User: Here is a bacterial target, the biofilm growth-associated repressor, and an 87-residue minibinder.

Target: MIETESAAEMLKAFSHPTRLSILQELLAGPKCVTDLEELLPVRQANLSQHLCVLRNANLVDFAQEGALRCYYLARPRLVGDMLKLLGREEPVIKRSPAQLKADKQRLEKARQRQAGSNSQTQHSPCKSSST

Starting design: SIAGLSAGEIKATILEAAALIERYANQDDGEAFYDQGRRFFRHYRYFAAHYGGGDPELLRLKALVSPKREDMSRRVWNRILRRAAQQ

Structure prediction before any mutation:
């Protein structure tokens, strides 16, 4: 069971192409802000804003070395798993009207057979109707 | 601004920044290295966008600079880790 409000707020932090690119770069290891400026096609001001969003979501943090800020993943396993899932290719399931009609007919016949079988006093009265 | 520079002036700036990147890498000066790195890539991207990305001299310079950035990034992070371990 997930905490839906906090999960939704974290997912908002992932919901930007630039932030996804930042997270992918940090999976390969810590990087200073200037490294990210070189690796990503973003303006510096926008990069700072995106890093702030990611940090407020506890997905990244930084360490200081003189004037340099170097970012790392604060939750590397979570980020890695999320990016893997987002990269999964899965076909969209769509059913034609004919397939839906055929499925309805199969369901109706299964209900008629189950009703006849349940007349032998073994039925599942607590099961709610499917669909 | 970069937009006020000729193609030749932009290339000269890229060449100068590459030389300074090498100097500051050899001196292990991360802040100066990254200052010149930013200068290099801002001019490089502008040139590629306005004059094409196939210039052989600029491609050579980018190939020389990119490994130095990776090495500097590792050196900076290792210093951070060493300080954390001493505390």
């Amino acid at each position: 069971m997930i905490e839906t409000e906090s999960a939704a707020e974290m997912l908002k932090a992932f919901s930007h192409p630039t932030r996804l690119s930042i997270l992918q770069e940090l999976l390969a290891g810590p990087k200073c802000v200037t490294d990210l400026e070189e690796l990503l096609p973003v303006r510096q001001a926008n990069l700072s804003q995106h890093l702030c969003v990611l940090r407020n979501a506890n997905l990244v943090d930084f360490a200081q070395e003189g004037a340099l800020r170097c970012y790392y993943l604060a939750r590397p396993r979570l980020v890695g798993d999320m990016l893997k899932l987002l990269g999964r290719e899965e076909p969209v399931i769509k059913r034609s009207p004919a397939q839906l009609k055929a499925d309805k007919q199969r369901l109706e016949k299964a209900r008629q057979r189950q009703a006849g079988s349940n007349s032998q006093t073994q039925h599942s009265p607590c099961k709610s109707s499917s669909t | 601004s970069i937009a006020g520079l000729s193609a030749g002036e932009i290339k000269a700036t890229i060449l100068e920044a590459a030389a300074l990147i090498e100097r500051y890498a050899n001196q292990d000066d991360g802040e100066a290295f990254y200052d010149q790195g930013r200068r290099f890539f801002r001019h490089y991207r502008y040139f590629a966008a306005h004059y094409g990305g196939g210039d052989p001299e600029l491609l050579r310079l980018k190939a020389l600079v990119s490994p130095k950035r990776e090495d500097m990034s590792r050196r900076v992070w290792n210093r951070i880790l060493r300080r954390a371990a001493q505390q």

How does the design sit?

Advisor: Its second and third helices cover an acidic helical patch and neighbouring strands and loops. Binder Tyr34, Arg38, Phe41, Arg69 and Ser73 gather around target Thr34, Asp35, Glu37 and Glu38. Binder Val76, Trp77 and Ile80 pack against the strands, while Arg79 and Arg83 form salt bridges with target Glu65. All structures and binding changes here come from computation, not measurement.

User: What does Gly37Met/Phe41Ile do to the binder?

Advisor: Gly37 has no steady target contact, and Phe41 rests on target Glu38, both from the second helix. Predicted affinity increases greatly. Met37 reaches target Thr34, and Ile41 touches both Glu37 and Glu38. Together they probably fit this surface more closely. The variant becomes the reference, the best design so far, on which further trials build.

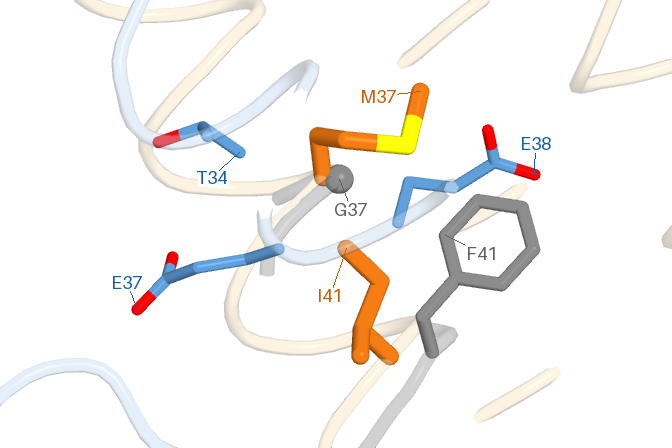
Gly37Met/Phe41Ile by target Thr34, Glu37 and Glu38, with old side chains gray, new ones orange and target residues blue. The close-ups each come from a single predicted structure, whose polar contacts are dashed; a bond that most other predictions lack is treated as absent in the text.

User: What about Ser73Asn/Arg83Asn, in the third helix?

Advisor: Ser73 hydrogen-bonds to target Asp35, and Arg83 to the target's Gln64 backbone, besides pairing with Glu65. The variant is expected to be a much weaker binder, and no reliable placement emerges. Asparagine may be too bulky at 73, and cannot form a salt bridge at 83.

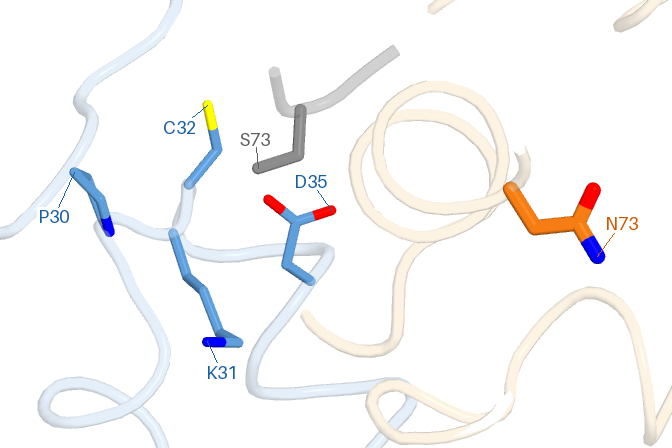
Ser73Asn, overlaid on the reference pose, near target Cys32 and Asp35.

User: And Arg38Ser/Ser73Asn?

Advisor: Arg38 lies against target Thr34 and hydrogen-bonds to it, while Ser73 bonds to target Asp35. Predicted affinity decreases sharply, again without a trustworthy pose. The shared Ser73Asn mutation is a suspect, though neither trial isolates it.

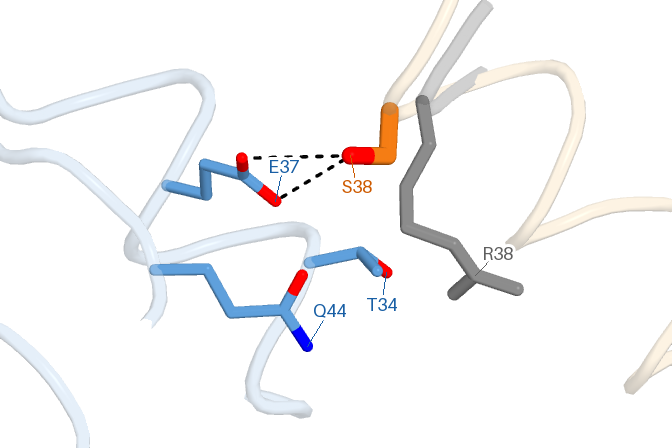
Arg38Ser near target Thr34, Glu37 and Gln44.

User: How does Gly30Ala/Arg83Lys fare?

Advisor: Gly30, in the second helix, grazes target Leu68, and Arg83 engages target Gln64 and Glu65. This is expected to be a stronger binder, and it becomes the reference. Ala30 still only grazes Leu68, and Lys83 keeps the salt bridge but loses the backbone bond. Alanine may steady the helix while lysine supplies the charge, but the contacts do not explain the gain.

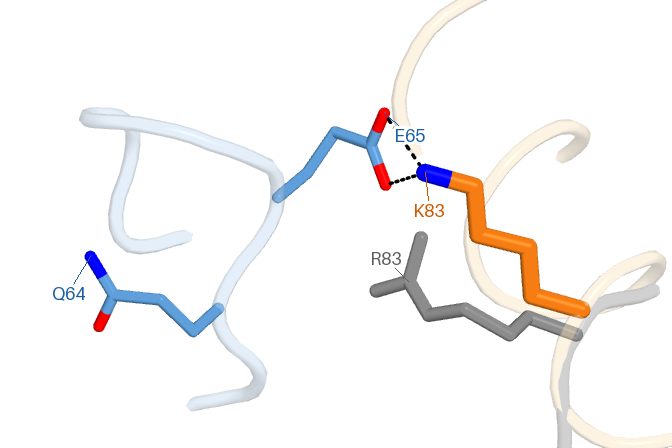
Arg83Lys beside target Gln64 and Glu65.

User: Suppose we try Arg69Tyr/Ile80Tyr.

Advisor: Both sit in the third helix. Arg69 forms salt bridges with target Asp35 and Glu38 and touches Leu39; Ile80 rests on target Ala63, Glu65 and Cys70. There is a large decrease in predicted affinity, and the pose is uncertain. Tyrosine removes a charge facing the acids and may crowd the strands.

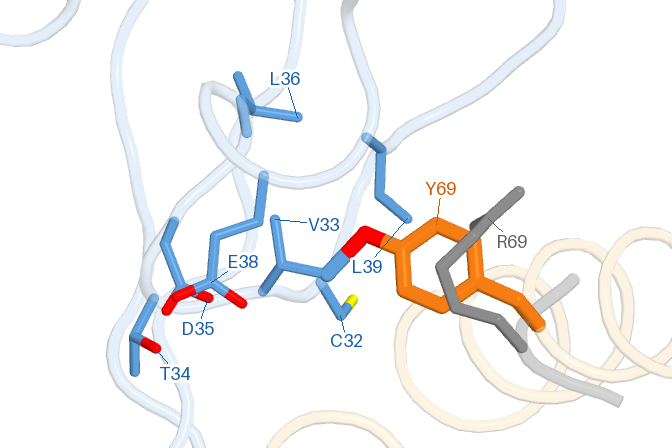
Arg69Tyr near target Asp35, Glu38 and Leu39.

User: What happens with Tyr34Leu/Val76Ala?

Advisor: Tyr34 touches target Thr34 and Leu68 and hydrogen-bonds to Asp35. Val76 contacts target Glu65 and Leu68. A far weaker binder is expected, with no dependable pose. Shrinking both side chains may leave target Leu68 poorly covered.

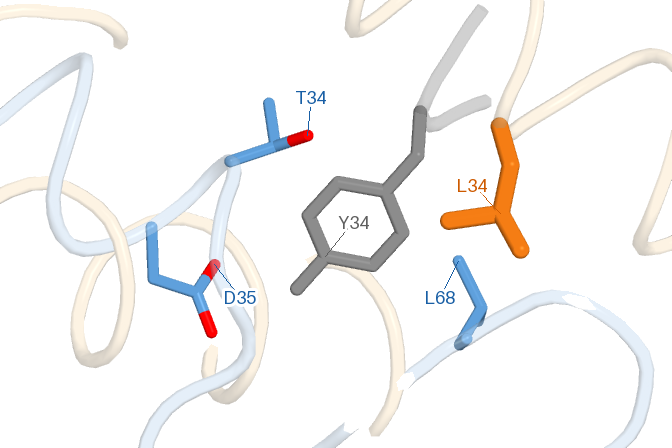
Tyr34Leu, overlaid on the reference pose, by target Thr34, Asp35 and Leu68.

User: And Glu31Asp/Ile41Ala?

Advisor: Glu31 hydrogen-bonds to the target's Ala67 backbone, and Ile41 lies on target Glu37 and Glu38. Predicted affinity decreases steeply. Asp31 keeps its bond, but Ala41 loses steady contact, and binder Met37 and Arg38 stop packing on target Thr34. Lost packing around position 41 seems the likelier cause.

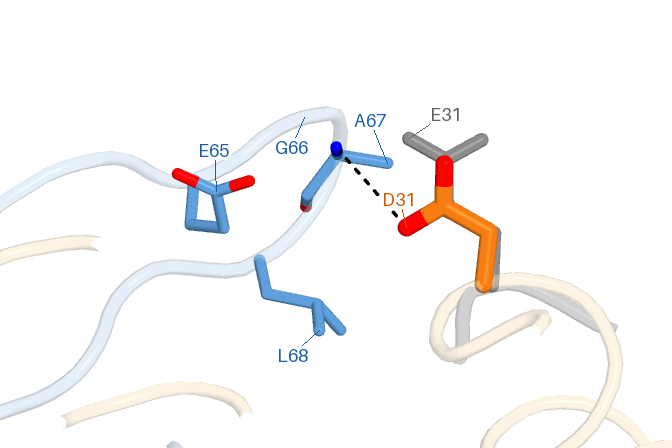
Glu31Asp near target Gly66, Ala67 and Leu68.

User: What does Tyr34Leu/Lys83Glu give?

Advisor: Tyr34 spans target Thr34, Asp35 and Leu68, while Lys83 pairs with target Glu65. The result is expected to be a much weaker binder. Leu34 touches target Ala67 and Leu68 instead, binder Glu31 loses its backbone bond, and Glu83 has no steady partner. Repulsion from target Glu65 plausibly adds to the altered packing.

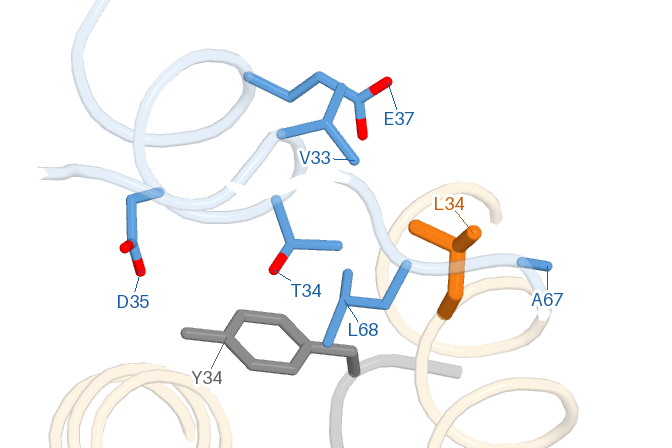
Tyr34Leu near target Thr34, Asp35, Ala67 and Leu68.

User: How about Glu31Asp/Val76Pro?

Advisor: Glu31 bonds to the target's Ala67 backbone, and Val76 sits against target Glu65 and Leu68. Predicted affinity decreases greatly, and the binder cannot be placed reliably. Proline lacks the backbone hydrogen that a helix needs, so it may distort the third helix.

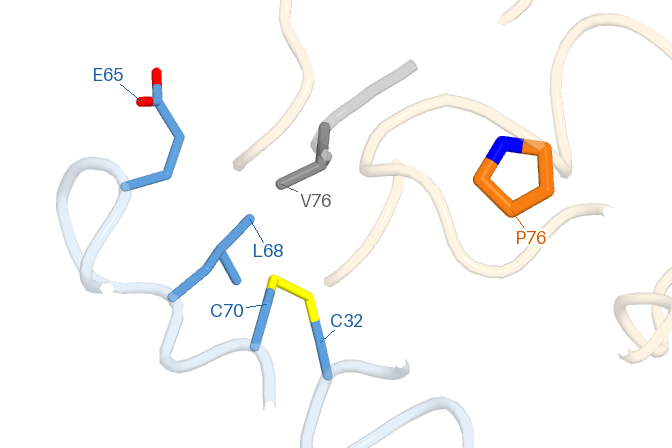
Val76Pro, overlaid on the reference pose, near target Cys32, Glu65 and Leu68.

User: And Met37Lys/Trp77Met?

Advisor: Met37 touches target Thr34, and Trp77 covers target Pro30, Ala63, Cys70 and Tyr72. Expect a far weaker binder. Lys37 keeps Thr34 and adds a salt bridge to target Glu38, while Met77 retains all the tryptophan's partners. A flexible methionine may cover this nonpolar patch less fully than a broad ring, though binder Ile41 also loses target Glu37.

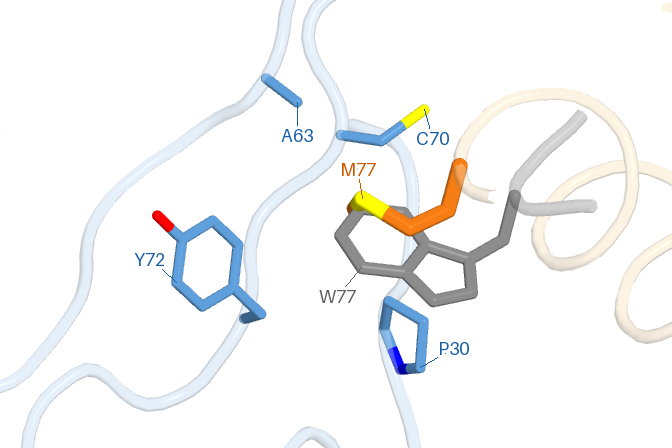
Trp77Met by target Pro30, Ala63, Cys70 and Tyr72.

User: What follows from Ile41Phe/Lys62Glu?

Advisor: Ile41 contacts target Glu37 and Glu38, and Lys62, in the third helix, forms a salt bridge with that same Glu38. The decrease in predicted affinity is large. Phe41 touches only Glu38, Glu62 has no steady contact, and binder Met37 leaves target Thr34. Poorer fit and charge repulsion may both contribute.

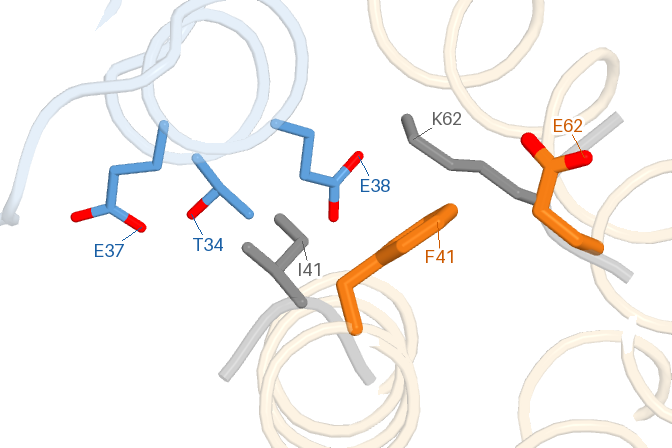
Ile41Phe/Lys62Glu near target Thr34, Glu37 and Glu38.

User: What about Tyr34Val/Arg42Lys?

Advisor: Tyr34 packs against target Thr34 and Leu68 and bonds to Asp35. Arg42, in the second helix, pairs with target Glu37 and bonds to Gln44. Predicted affinity is essentially unchanged, so the reference stays. Val34 keeps Thr34 and Leu68 but loses Asp35, and Lys42 makes no steady contact. Binder Arg38 takes over the Glu37 salt bridge, perhaps compensating. Tyrosine itself appears dispensable here.

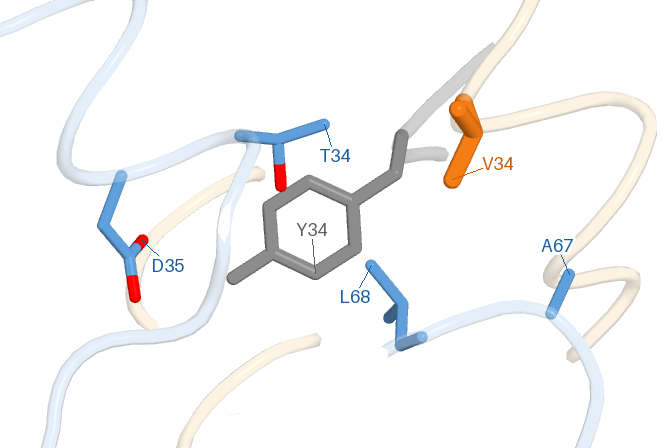
Tyr34Val near target Thr34, Asp35 and Leu68.

User: And the binder's Asp35Arg/Pro67Arg?

Advisor: Neither residue, in the second and third helices respectively, has a steady target contact. Predicted affinity increases, making this the new reference. The arginines have no steady contact either, though binder Arg45 gains a hydrogen bond to the target's Glu38 backbone. Added positive charge may suit the acidic site, and removing proline may regularize the helix, but direct contacts do not account for the result.

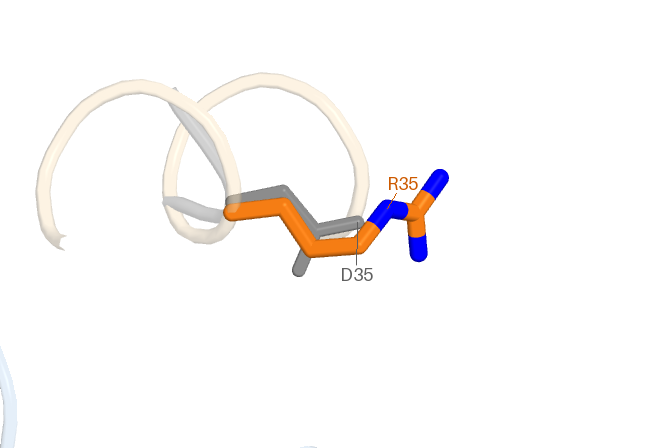
The binder's Asp35Arg, with no target residue close enough to draw.

User: What does Tyr34Phe/Lys62Arg do?

Advisor: Tyr34 bonds to target Asp35 and touches Thr34 and Leu68; Lys62 pairs with target Glu38. Together these mutations are expected to make a much weaker binder. Phe34 loses Asp35, while Arg62 keeps the salt bridge and adds a bond to the Glu38 backbone. The missing hydroxyl alone is an unconvincing explanation, since Val34 lacks it too and was tolerated. The cause remains unclear.

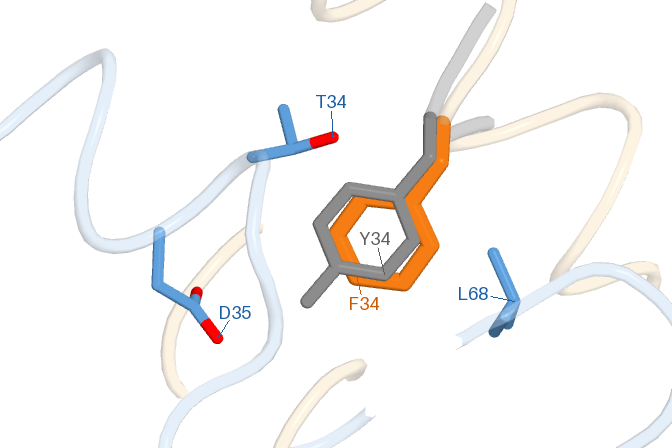
Tyr34Phe beside target Thr34, Asp35 and Leu68.

User: How does Arg69His/Ile80His turn out?

Advisor: Arg69 bridges target Asp35 and Glu38, and Ile80 lies over target Ala63, Glu65 and Cys70. Predicted affinity decreases sharply, leaving no credible pose. Histidine is shorter than arginine and mostly neutral, so it probably cannot hold both acids, and its polar ring may fit poorly at 80.

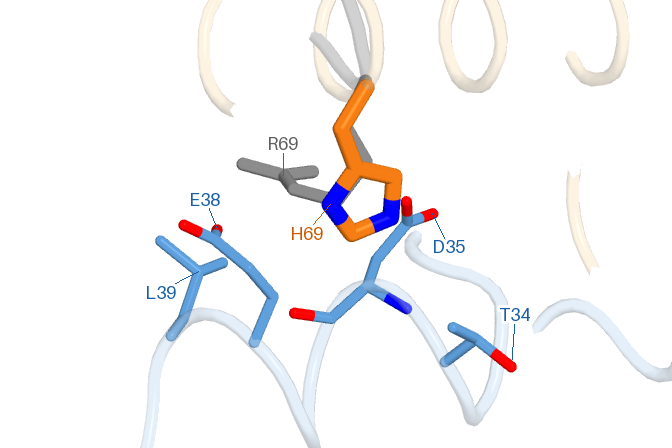
Arg69His, overlaid on the reference pose, near target Asp35, Glu38 and Leu39.

User: And Arg45Gln/Arg79Tyr?

Advisor: Arg45, in the second helix, hydrogen-bonds to the backbone of target Glu37, Glu38 and Leu40. Arg79 leans on target Glu65. A much weaker binder is expected. Gln45 only brushes Glu37 and Leu40; Tyr79 still touches Glu65, but binder Val76 no longer does. Glutamine probably cannot replace arginine's reach to the carbonyls at the end of the target helix, and both mutations remove positive charge.

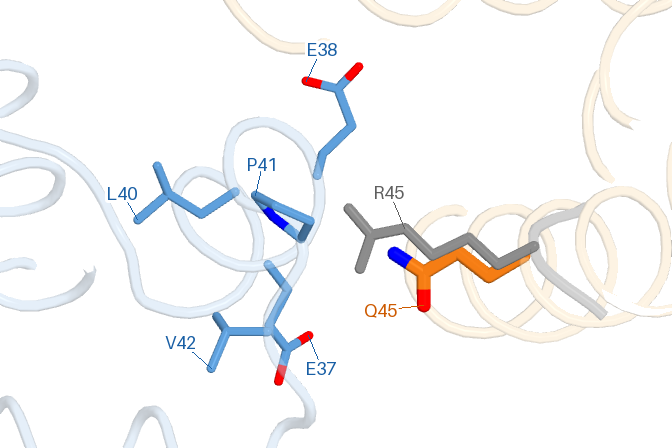
Arg45Gln near target Glu37, Glu38 and Leu40.

User: What about Arg69Lys/Arg79Asn?

Advisor: Arg69 pairs with target Asp35 and Glu38 and touches Leu39, while Arg79 rests on target Glu65. Predicted affinity decreases greatly. Lys69 keeps both salt bridges but loses Leu39, and Asn79 scarcely reaches Glu65. Arginine's broad, flat tip may matter at 69 beyond its charge, although the change at 79 could also be responsible.

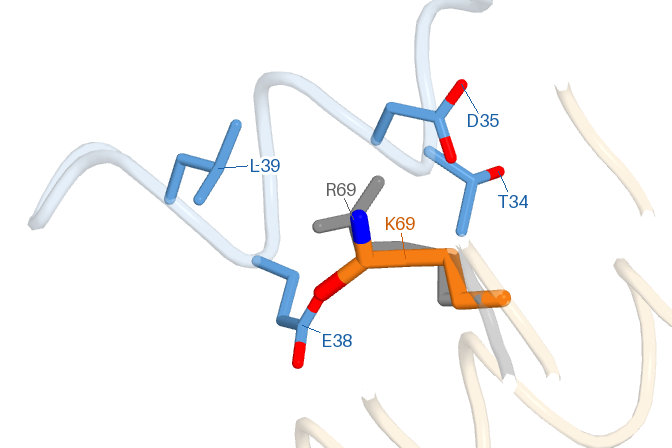
Arg69Lys beside target Asp35, Glu38 and Leu39.

User: And Arg38Thr/Arg42Tyr?

Advisor: In this reference, Arg38 touches target Thr34, and Arg42 has no steady contact. Predicted affinity stays about level, and the reference is kept. Thr38 skims target Thr34, Glu37 and Gln44, Tyr42 stays unengaged, and binder Met37 gains contact with target Glu38. Both positions seem tolerant, adding to the suspicion that Ser73Asn caused the loss with Arg38Ser/Ser73Asn.

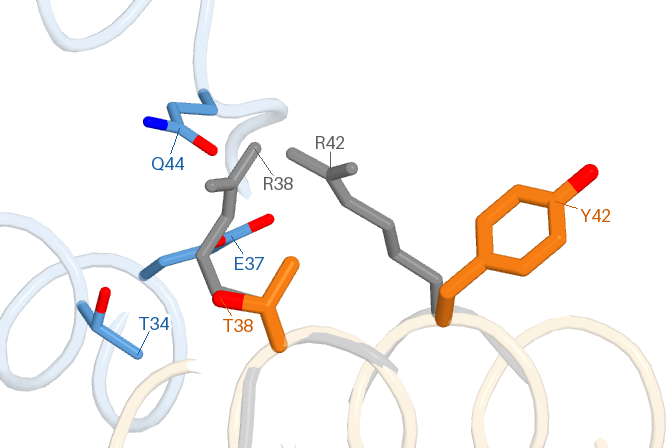
Arg38Thr/Arg42Tyr near target Thr34, Glu37 and Gln44.

User: Which design is best overall?

Advisor: The one carrying Gly30Ala/Asp35Arg/Gly37Met/Phe41Ile/Pro67Arg/Arg83Lys. It is expected to be a far stronger binder than the start, and its interface is predicted with confidence.

Final design: SIAGLSAGEIKATILEAAALIERYANQDDAEAFYRQMRRFIRHYRYFAAHYGGGDPELLRLKALVSRKREDMSRRVWNRILRKAAQQ

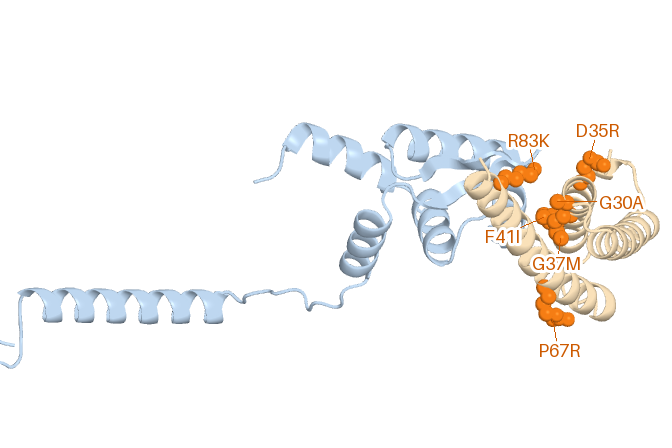
The final complex, with the target pale blue, the binder pale orange and side chains that differ from the start as orange spheres.

User: What does this target want from a binder?

Advisor: The predictions favor positive charge around its acids, combined with close nonpolar packing. Since mutations came in pairs, each position's role is an inference.

At the target's acidic helix, they favor binder Arg69 across Asp35 and Glu38, Lys62 beside Glu38, a small Ser73 bonding to Asp35, and Arg45 reaching the backbone carbonyls. Binder Met37 and Ile41 supply the packing on target Thr34, Glu37 and Glu38.

Over the target's strands, they favor a broad aromatic, Trp77, with branched Val76 and Ile80, plus Arg79 and Lys83 near target Glu65. Binder Glu31 bonds to the target's Ala67 backbone, and position 34 covers target Thr34 and Leu68 with tyrosine or, in one pairing, valine. Binder positions 38 and 42 appear more forgiving, while alanine at 30 and arginines at 35 and 67 may help indirectly.

The predictions argue against acids at binder positions 62 and 83, replacing Arg69, asparagine at 73, rings at 80, proline at 76, and shrinking Ile41 or Trp77.